Interviewer: What chemical problem does this site pose? The target is a DUF3006 domain-containing protein from Bacillota, and the binder is an antibody Fv.

Designer: The site asks for opposite things at close quarters. Acidic side chains dominate much of it, but basic ones sit nearby, and between them lie greasy and aromatic patches. A binder has to match charge with charge without burying a polar group against oil. One caution applies throughout: the structures and every effect on binding come from a structure prediction model's scoring of the interface, not from measurement, so whether any of these designs really binds is unknown.

Interviewer: Here are the sequences, with residues counted straight along each chain rather than by an antibody numbering scheme.
Target: MGDLINYLYHDVIIIDTDNNEWHGHVALFDPSEDNDNGEDSIAIRTPQKKGVLIEFSESEIKSIKKD
Starting VH and VL: VH: QVQLVQSGAEVKKPGASVKVSCKASGYYSTNIYINWVRQATGQGLEWMGGMEMPYGEPGYAQKFQGRVTMTTNTAISTAYMELSSLRSEDTAVYYCVRERNRPSSWSYGSFLYPWGQGTLVTVSS VL: QSVLTQPPSASGTPGQRVTISCSGSSSNNIGDDVSWYQQLPGTAPKLLIYSSNKRASGVPDRFSGSKSGTSASLAIGGLQSEDEADYYCAAGASSGSADPVFGGGTRLTVL

Predicted structure:
Amino acid sequence: MGDLINYLYHDVIIIDTDNNEWHGHVALFDPSEDNDNGEDSIAIRTPQKKGVLIEFSESEIKSIKKD
Amino acid sequence: QVQLVQSGAEVKKPGASVKVSCKASGYYSTNIYINWVRQATGQGLEWMGGMEMPYGEPGYAQKFQGRVTMTTNTAISTAYMELSSLRSEDTAVYYCVRERNRPSSWSYGSFLYPWGQGTLVTVSS
Amino acid sequence: QSVLTQPPSASGTPGQRVTISCSGSSSNNIGDDVSWYQQLPGTAPKLLIYSSNKRASGVPDRFSGSKSGTSASLAIGGLQSEDEADYYCAAGASSGSADPVFGGGTRLTVL
């Protein structure tokens, strides 16, 4: 997986731990000390959910790759 | 650590405007969704509107449409809420707060964290 | 705009368990997850529960949340005097709107 910060400002494909596939642009990174669950996280802008950024913590990501 | 720091308390006369600032610090990017929520003394929380920094289109609660303007200054990572034509019932503590969303098995979960410290605006004649 | 309904007040004695409800309006349901906030006098609201049942960092495990259909609930076990506060639920609109809707708040008194 690598460090999540390396995906910031890249288009990605994420498979979450429920095996759902997400396509989006990583618009935000939050380090673990700033998160409510103590993990690093990224947020994507995606047509799958308009009007919001969807956050994924390290433990919510099964796989991620640049698109 | 991420913080939202708001401008200081204001005293205004009816008919005036107030502009409250909310500086976001500690973020790795400029793309955060800021909401504004107010609370009159002894009352509940009231959503006023929100927008994504730096250039998102604001969305306003219907009650405030026409009186509220939300803007940003990305160079200093600051969001603003301006409320015009103030009345005594606009006396309240005004909060900025970041809206966050998590994936879920069939929907997303929205929540508000962190909160600014609040800005008291007093409207008195 | 939709309103989330909470009882205006609740009370208990130290050590008891108290439950605060939150329900959607007639044509809406809580389609998305619910969050809960504690507000101590003179302070900003503090996130307690997100995603309906997950505790924010640092929140004691005597606080728990649940959701069933159009209703959500905050439970506080082992009630303590410092739990005396106002409690708010919030949710997004069920059609995918990002705009938060708050409950009216519940004033919890610890007797």
How does the starting design meet the site?

Designer: Mostly through VH. In CDR-H3, Arg98 and Arg100 pair with target Asp30 and Glu55, and Arg102 pairs with target Asp36 and Glu60. Pro103 lies against target Trp22, Ile54 and Phe56. In CDR-H2, Glu52 pairs with target Arg45. VL adds a little around target Asp36.

Interviewer: Round one makes two VH substitutions, p.Asn31Asp in CDR-H1 and p.Trp106Gly in CDR-H3. How does this variant compare with the parent sequence?

Designer: It is predicted to bind more tightly, so both substitutions carry forward. Asn31 only touches target Ala27. Asp31 touches Ala27 and Leu28 and also forms a salt bridge with target Arg45. Trp106 has no lasting contact to lose, and Gly106 makes only slight ones. The likely reason for the predicted gain is the new negative charge facing Arg45, though the two changes are not separated.

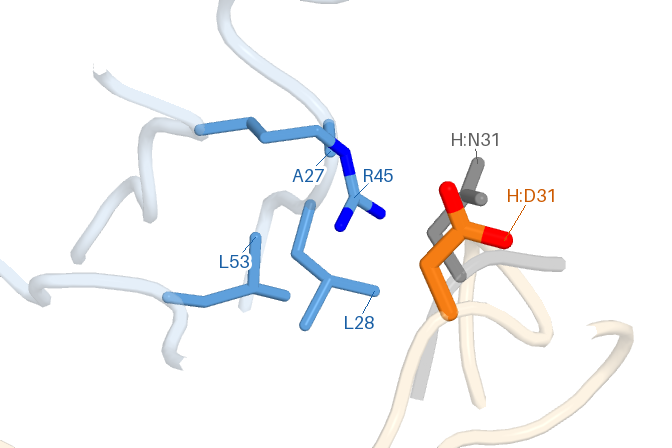
Close-up of p.Asn31Asp in VH, with the old side chain gray, the new one orange and target residues Ala27, Leu28, Arg45 and Leu53 blue. In every panel, a dashed line is a polar contact in that particular model; a bond that most other predictions lack is treated as absent in the text.

Interviewer: Round two turns to VL, with p.Tyr50Phe in the framework and p.Ala56Leu in CDR-L2. Does the binder attach better than before?

Designer: No, it is predicted to attach less well, and the parent sequence stands. Tyr50 rests on target Asp36 and Asn37, while Ala56 just grazes Asp36. For the variant, the model settles on no clear placement, so the new contacts can't be read. Both substitutions make a polar neighborhood greasier, which may be the trouble, but nothing here says which one matters more.

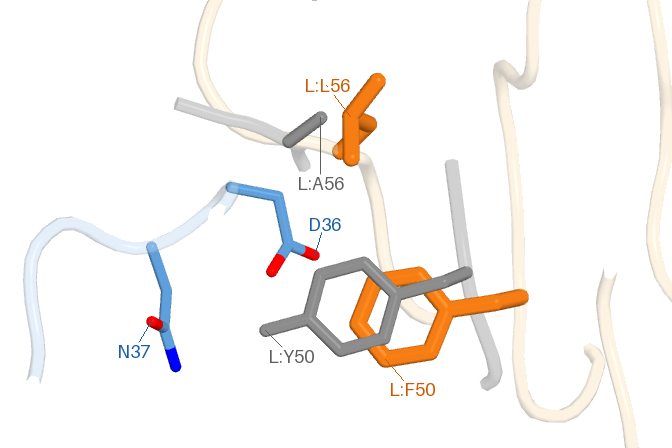
Close-up of p.Tyr50Phe and p.Ala56Leu in VL, with target residues Asp36 and Asn37.

Interviewer: Round three pairs p.Asp31Thr in CDR-H1 with p.Arg102Lys in CDR-H3, both in VH. Is this variant predicted to bind less well than the parent sequence?

Designer: Yes, the prediction is for weaker binding, and neither substitution is kept. In the parent sequence, Asp31 pairs with target Arg45, and Arg102 reaches three target acids: Asp36, Glu55 and Glu60. The variant's placement is too uncertain to show what replaces those contacts. Threonine has no charge to offer Arg45, which plausibly contributes. Lysine does keep its positive charge, so its share of the loss is unclear.

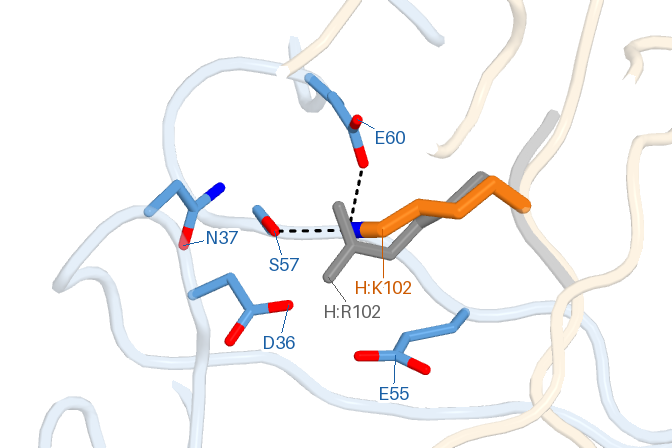
Close-up of p.Arg102Lys in VH, with target residues Asp36, Asn37, Glu55, Ser57 and Glu60.

Interviewer: Round four combines p.Tyr28Gly in CDR-H1 with p.Arg102Leu in CDR-H3, again in VH. How does it bind by comparison?

Designer: It is predicted to bind far more weakly than the parent sequence, which remains in place. Tyr28 lies over target Ile5, Phe29 and Pro31, and Arg102 holds its three acids. The model gives no trustworthy picture of either replacement. A reasonable inference is that an uncharged leucine is a poor partner for a cluster of acids, but the glycine changes at the same time and may share the blame.

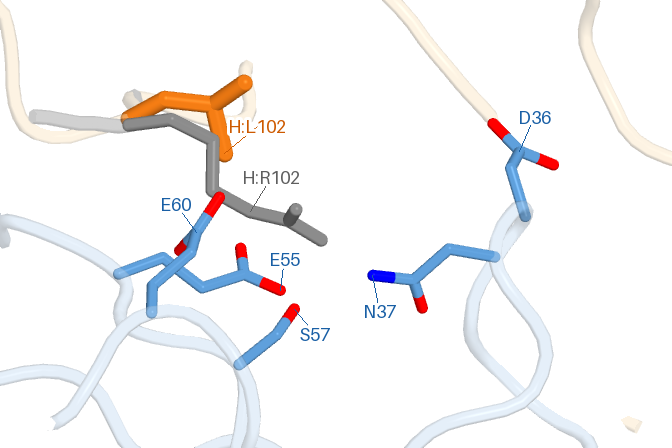
Close-up of p.Arg102Leu in VH, with target residues Asp36, Asn37, Glu55, Ser57 and Glu60.

Interviewer: Round five tries p.Asp31Tyr in CDR-H1 and p.Glu52Leu in CDR-H2, both in VH. Does that attach better?

Designer: No, the prediction is poorer attachment, and the parent sequence is unchanged. Asp31 and Glu52 both form salt bridges with target Arg45. The variant removes both acids at once, probably leaving that arginine without a charged partner on the binder. Its modelled placement is again unreliable, so that remains an inference.

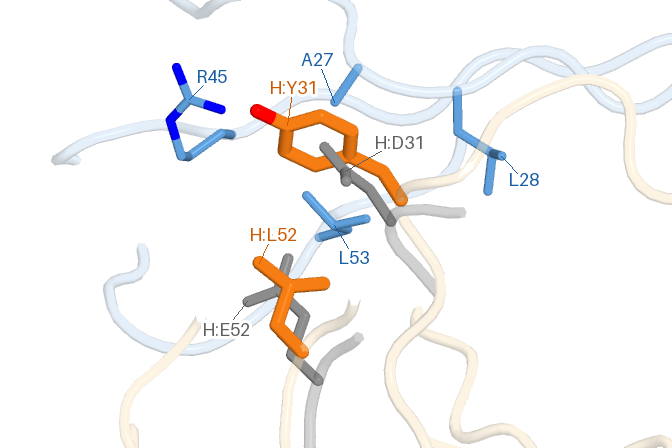
Close-up of p.Asp31Tyr and p.Glu52Leu in VH, with target residues Ala27, Leu28, Arg45 and Leu53.

Interviewer: Round six has p.Ser29Glu in CDR-H1 and p.Arg102Gly in CDR-H3, in VH. Should one expect it to bind less well?

Designer: Yes, the model predicts weaker binding, and the parent sequence stays. Ser29 hydrogen-bonds to the backbone of target Ala27, whereas Glu29 finds no lasting contact. Gly102 only grazes target Ile54 and Glu55, and having no side chain, it can't replace the arginine's salt bridges, which probably hurts. The whole binder also shifts: VH Val2 lets go of target Asp34, while Asn101 picks up a hydrogen bond to target Lys49. The shift makes it harder to assign the loss to either substitution.

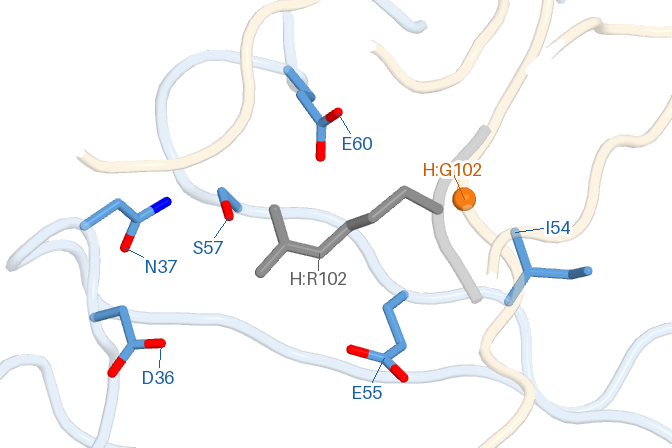
Close-up of p.Arg102Gly in VH, with target residues Asp36, Asn37, Ile54, Glu55, Ser57 and Glu60.

Interviewer: Round seven puts larger side chains at two VH glycines: p.Gly26Trp in CDR-H1 and p.Gly106Lys in CDR-H3. How does it compare?

Designer: It is predicted to bind about as the parent sequence does, so neither substitution is adopted. Trp26 gains a hydrogen bond to target Asp30, where Gly26 merely brushes Asp34. Lys106 makes no lasting contact. Nearby, VH Tyr33 gains contacts with target Gly51 and Val52, while Asp31 loses touch with Leu28. The contacts don't explain why the extra ones bring no predicted benefit.

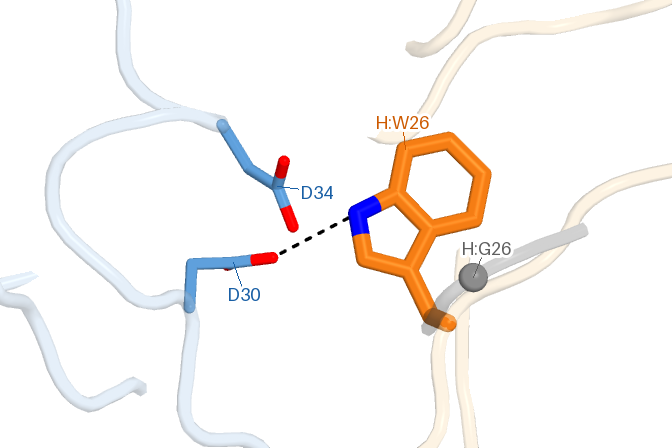
Close-up of p.Gly26Trp in VH, with target residues Asp30 and Asp34.

Interviewer: Round eight combines p.Ser29Thr in CDR-H1 with p.Glu52Arg in CDR-H2, both in VH. Is attachment any better?

Designer: No, it is predicted to be about as before, and the parent sequence holds. Thr29 gives up the hydrogen bond to Ala27's backbone and touches target Leu28 instead. Arg52 swaps a salt bridge for a like charge close to target Arg45, which looks unfavorable on paper. Asp31 still pairs with Arg45, and that may cushion the change.

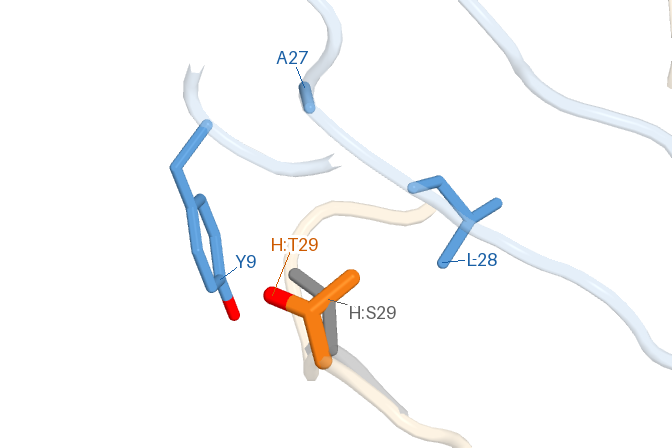
Close-up of p.Ser29Thr in VH, with target residues Tyr9, Ala27 and Leu28.

Interviewer: Round nine stays in CDR-H1 of VH, with p.Tyr28Val and p.Ser29Thr. Is this variant predicted to bind less well?

Designer: No, comparable binding is predicted, and the parent sequence is kept. Val28 only skims target Phe29 and Pro31, where Tyr28 also covers Ile5. Thr29 brushes Leu28 and loses the hydrogen bond to Ala27. So contacts thin out without a predicted penalty, and the contacts alone don't say why. This edge of the interface may simply contribute little.

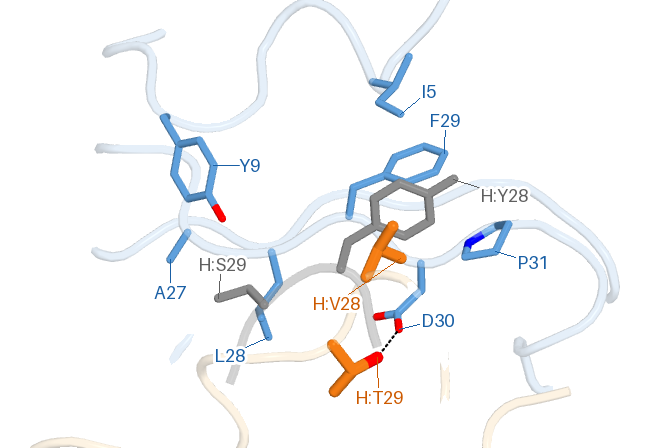
Close-up of p.Tyr28Val and p.Ser29Thr in VH, with target residues Ile5, Tyr9, Ala27, Leu28, Phe29, Asp30 and Pro31.

Interviewer: Round ten changes two CDR-H3 positions in VH, p.Arg100His and p.Tyr108Val. How does the variant bind?

Designer: About as the parent sequence does, according to the prediction, so nothing carries forward. Arg100 forms salt bridges with target Asp30 and Glu55 and a hydrogen bond to Asn35. His100 keeps only Glu55, through a hydrogen bond and direct contact. Val108 still lies on target Lys49 and Ile54, as the tyrosine does. Keeping that contact with a smaller nonpolar side chain may help explain the even result.

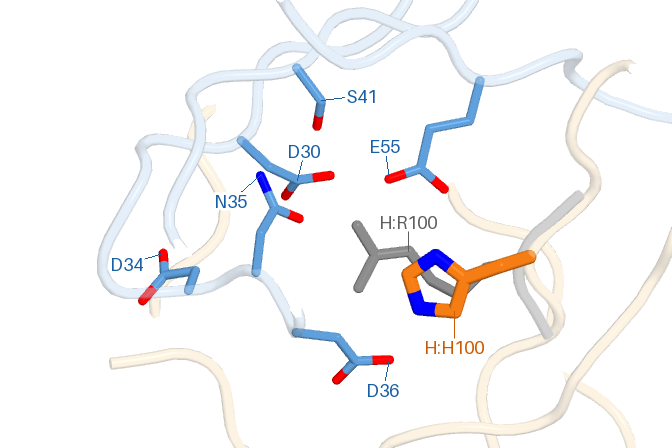
Close-up of p.Arg100His in VH, with target residues Asp30, Asp34, Asn35, Asp36, Ser41 and Glu55.

Interviewer: Round eleven introduces p.Asp31Asn in CDR-H1 and p.Tyr113Gly in CDR-H3, in VH. Does the binder attach better?

Designer: No, less well, by prediction, and the parent sequence remains. Asparagine is close to aspartate in size but carries no charge, so it can't form the salt bridge with target Arg45. That is a likely factor. Tyr113, however, also covers target Asn35 and Asp36, and glycine has no side chain to do so. The variant's placement is uncertain, and the two effects can't be split.

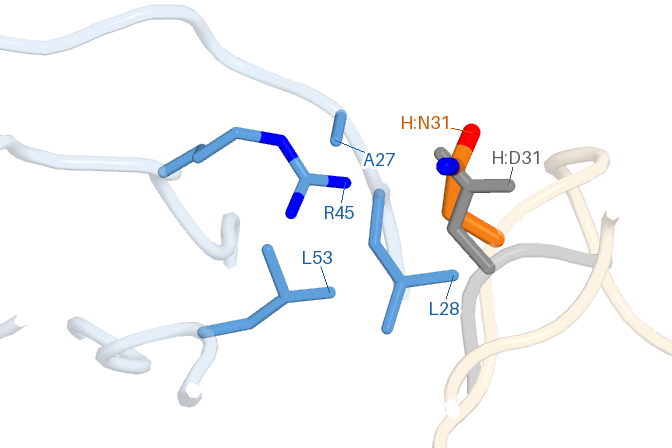
Close-up of p.Asp31Asn in VH, with target residues Ala27, Leu28, Arg45 and Leu53.

Interviewer: Round twelve makes p.Asn101His and p.Pro103Met, both in CDR-H3 of VH. Would one anticipate that this variant binds less well?

Designer: No, the model predicts much tighter binding, and both substitutions join the parent sequence. In the parent sequence to this point, Pro103 touches only target Phe56. Met103 reaches Trp22, Ile54 and Phe56, and its backbone hydrogen-bonds with that of Glu55. His101 keeps Asn101's contact with Val52 and its backbone pairing with Glu55, but loses a hydrogen bond to Leu53's backbone. The predicted gain probably owes much to a longer, nonpolar side chain meeting a greasy patch, though this round alone can't rule out a contribution from the histidine.

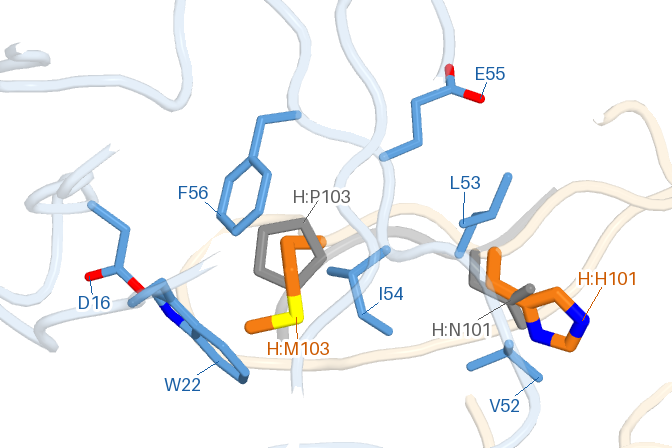
Close-up of p.Pro103Met and p.Asn101His in VH, with target residues Asp16, Trp22, Val52, Leu53, Ile54, Glu55 and Phe56.

Interviewer: Round thirteen pairs p.Tyr28Ser in CDR-H1 with p.Met103Ala in CDR-H3, in VH. How does it compare?

Designer: It is predicted to bind far more weakly, so the parent sequence stays. Ser28 makes no lasting contact. Ala103 keeps the backbone pairing with Glu55 and the touch on Phe56, but loses Trp22 and Ile54. Arg98 gains a salt bridge with Glu55, yet that doesn't rescue the prediction. Alanine is probably too small to cover the patch, although Tyr28 changes here as well.

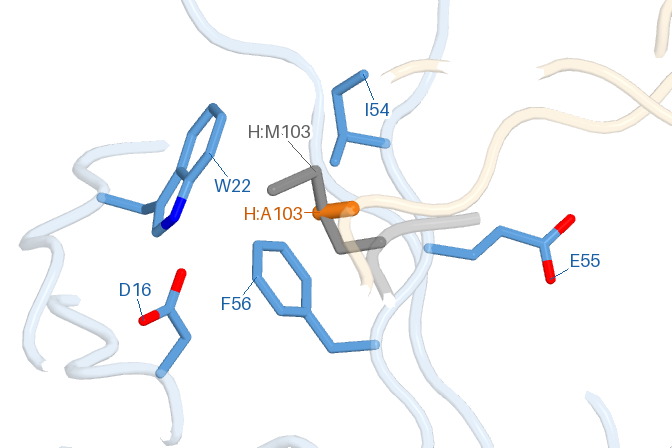
Close-up of p.Met103Ala in VH, with target residues Asp16, Trp22, Ile54, Glu55 and Phe56.

Interviewer: Round fourteen has p.Tyr33Phe in CDR-H1 and p.Met103Ala in CDR-H3, in VH. Is attachment better?

Designer: No, it is predicted to be much worse, and the parent sequence is retained. Phe33 lacks the tyrosine's hydroxyl and loses the hydrogen bond to the backbone of target Gly51. Ala103 again gives up Trp22 and Ile54. The shared element with the previous round is Met103Ala, so the lost nonpolar bulk is the natural suspect, but Tyr33 is not yet cleared.

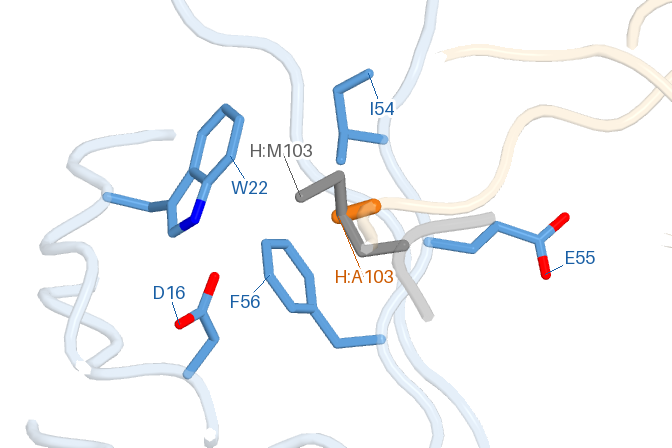
Close-up of p.Met103Ala in VH, with target residues Asp16, Trp22, Ile54, Glu55 and Phe56.

Interviewer: Round fifteen combines p.Tyr28Ser in CDR-H1 of VH with p.Ala56Pro in CDR-L2 of VL. Is it predicted to bind less well than the parent sequence?

Designer: No, comparable binding is predicted, with no change to the parent sequence. Ser28 loses the tyrosine's broad contact but hydrogen-bonds to the backbone of target Phe29. Pro56 rests on target Asp36 more firmly than Ala56 does. The small polar replacement may partly compensate for the lost aromatic surface.

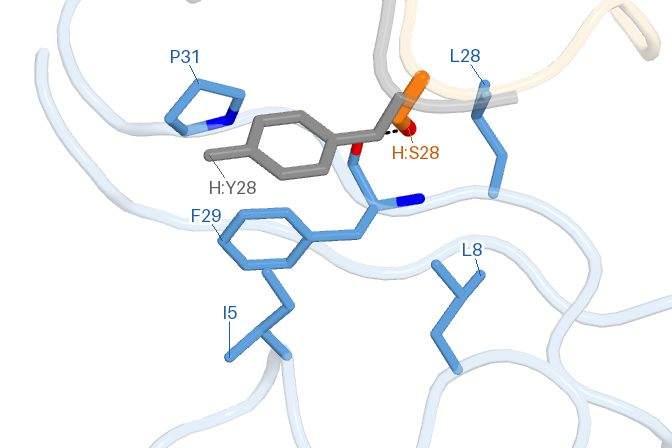
Close-up of p.Tyr28Ser in VH, with target residues Ile5, Leu8, Leu28, Phe29 and Pro31.

Interviewer: Round sixteen puts p.Tyr28Ser and p.Tyr33Phe together, both in CDR-H1 of VH. How does this one bind?

Designer: Just about as the parent sequence does, by prediction, so the parent sequence stands. Ser28 hydrogen-bonds to Phe29's backbone, and its own backbone bonds to target Tyr9. Phe33 makes no lasting contact. Since these two substitutions together cost little in the predictions, the large losses in rounds thirteen and fourteen most likely trace to Met103Ala.

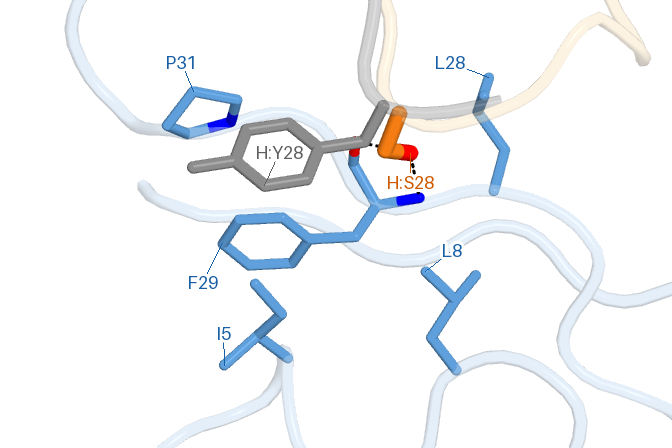
Close-up of p.Tyr28Ser in VH, with target residues Ile5, Leu8, Leu28, Phe29 and Pro31.

Interviewer: Which sequence is the overall best?

Designer: The one set in round twelve. It differs from the start by four VH substitutions: p.Asn31Asp, p.Asn101His, p.Pro103Met and p.Trp106Gly. It is predicted to bind far better than the starting design, with a confidently modelled interface.
Final VH and VL: VH: QVQLVQSGAEVKKPGASVKVSCKASGYYSTDIYINWVRQATGQGLEWMGGMEMPYGEPGYAQKFQGRVTMTTNTAISTAYMELSSLRSEDTAVYYCVRERHRMSSGSYGSFLYPWGQGTLVTVSS VL: QSVLTQPPSASGTPGQRVTISCSGSSSNNIGDDVSWYQQLPGTAPKLLIYSSNKRASGVPDRFSGSKSGTSASLAIGGLQSEDEADYYCAAGASSGSADPVFGGGTRLTVL

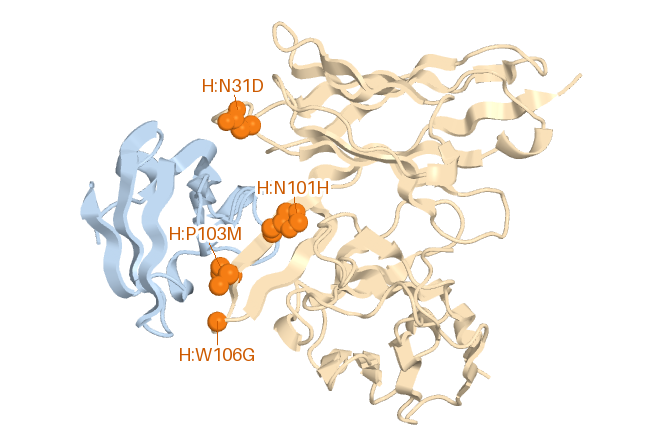
The whole final complex, with the target pale blue, the binder pale orange and the side chains that differ from the start shown as orange spheres.

Interviewer: What does this target want from a binder?

Designer: The predictions favor a long, nonpolar side chain at VH 103, facing target Trp22, Ile54 and Phe56. Methionine does this well; alanine is too small, and this is the best-supported lesson. At VH 31 they favor an acid opposite target Arg45. Threonine, tyrosine and asparagine all come with poorer predictions, though always beside a second substitution. At VH 102 they favor arginine among target Asp36, Glu55 and Glu60. Lysine, leucine and glycine all accompany predicted losses, again never alone.

Other positions look more forgiving. VH 28 accepts valine or serine, VH 29 accepts threonine, and VH 33 accepts phenylalanine. Glu52 can become arginine while Asp31 remains, but losing both acids accompanies a poorer prediction. Arg100 tolerates histidine in the one pairing tried. In VL, the combination of Phe50 and Leu56 is best avoided, while Pro56 appears harmless. Tyr113 is worth keeping until it is tested by itself.

The general advice is to fill the greasy patch, answer each charge with its opposite, and not count contacts as if they were all worth the same: several disappear here at little predicted cost.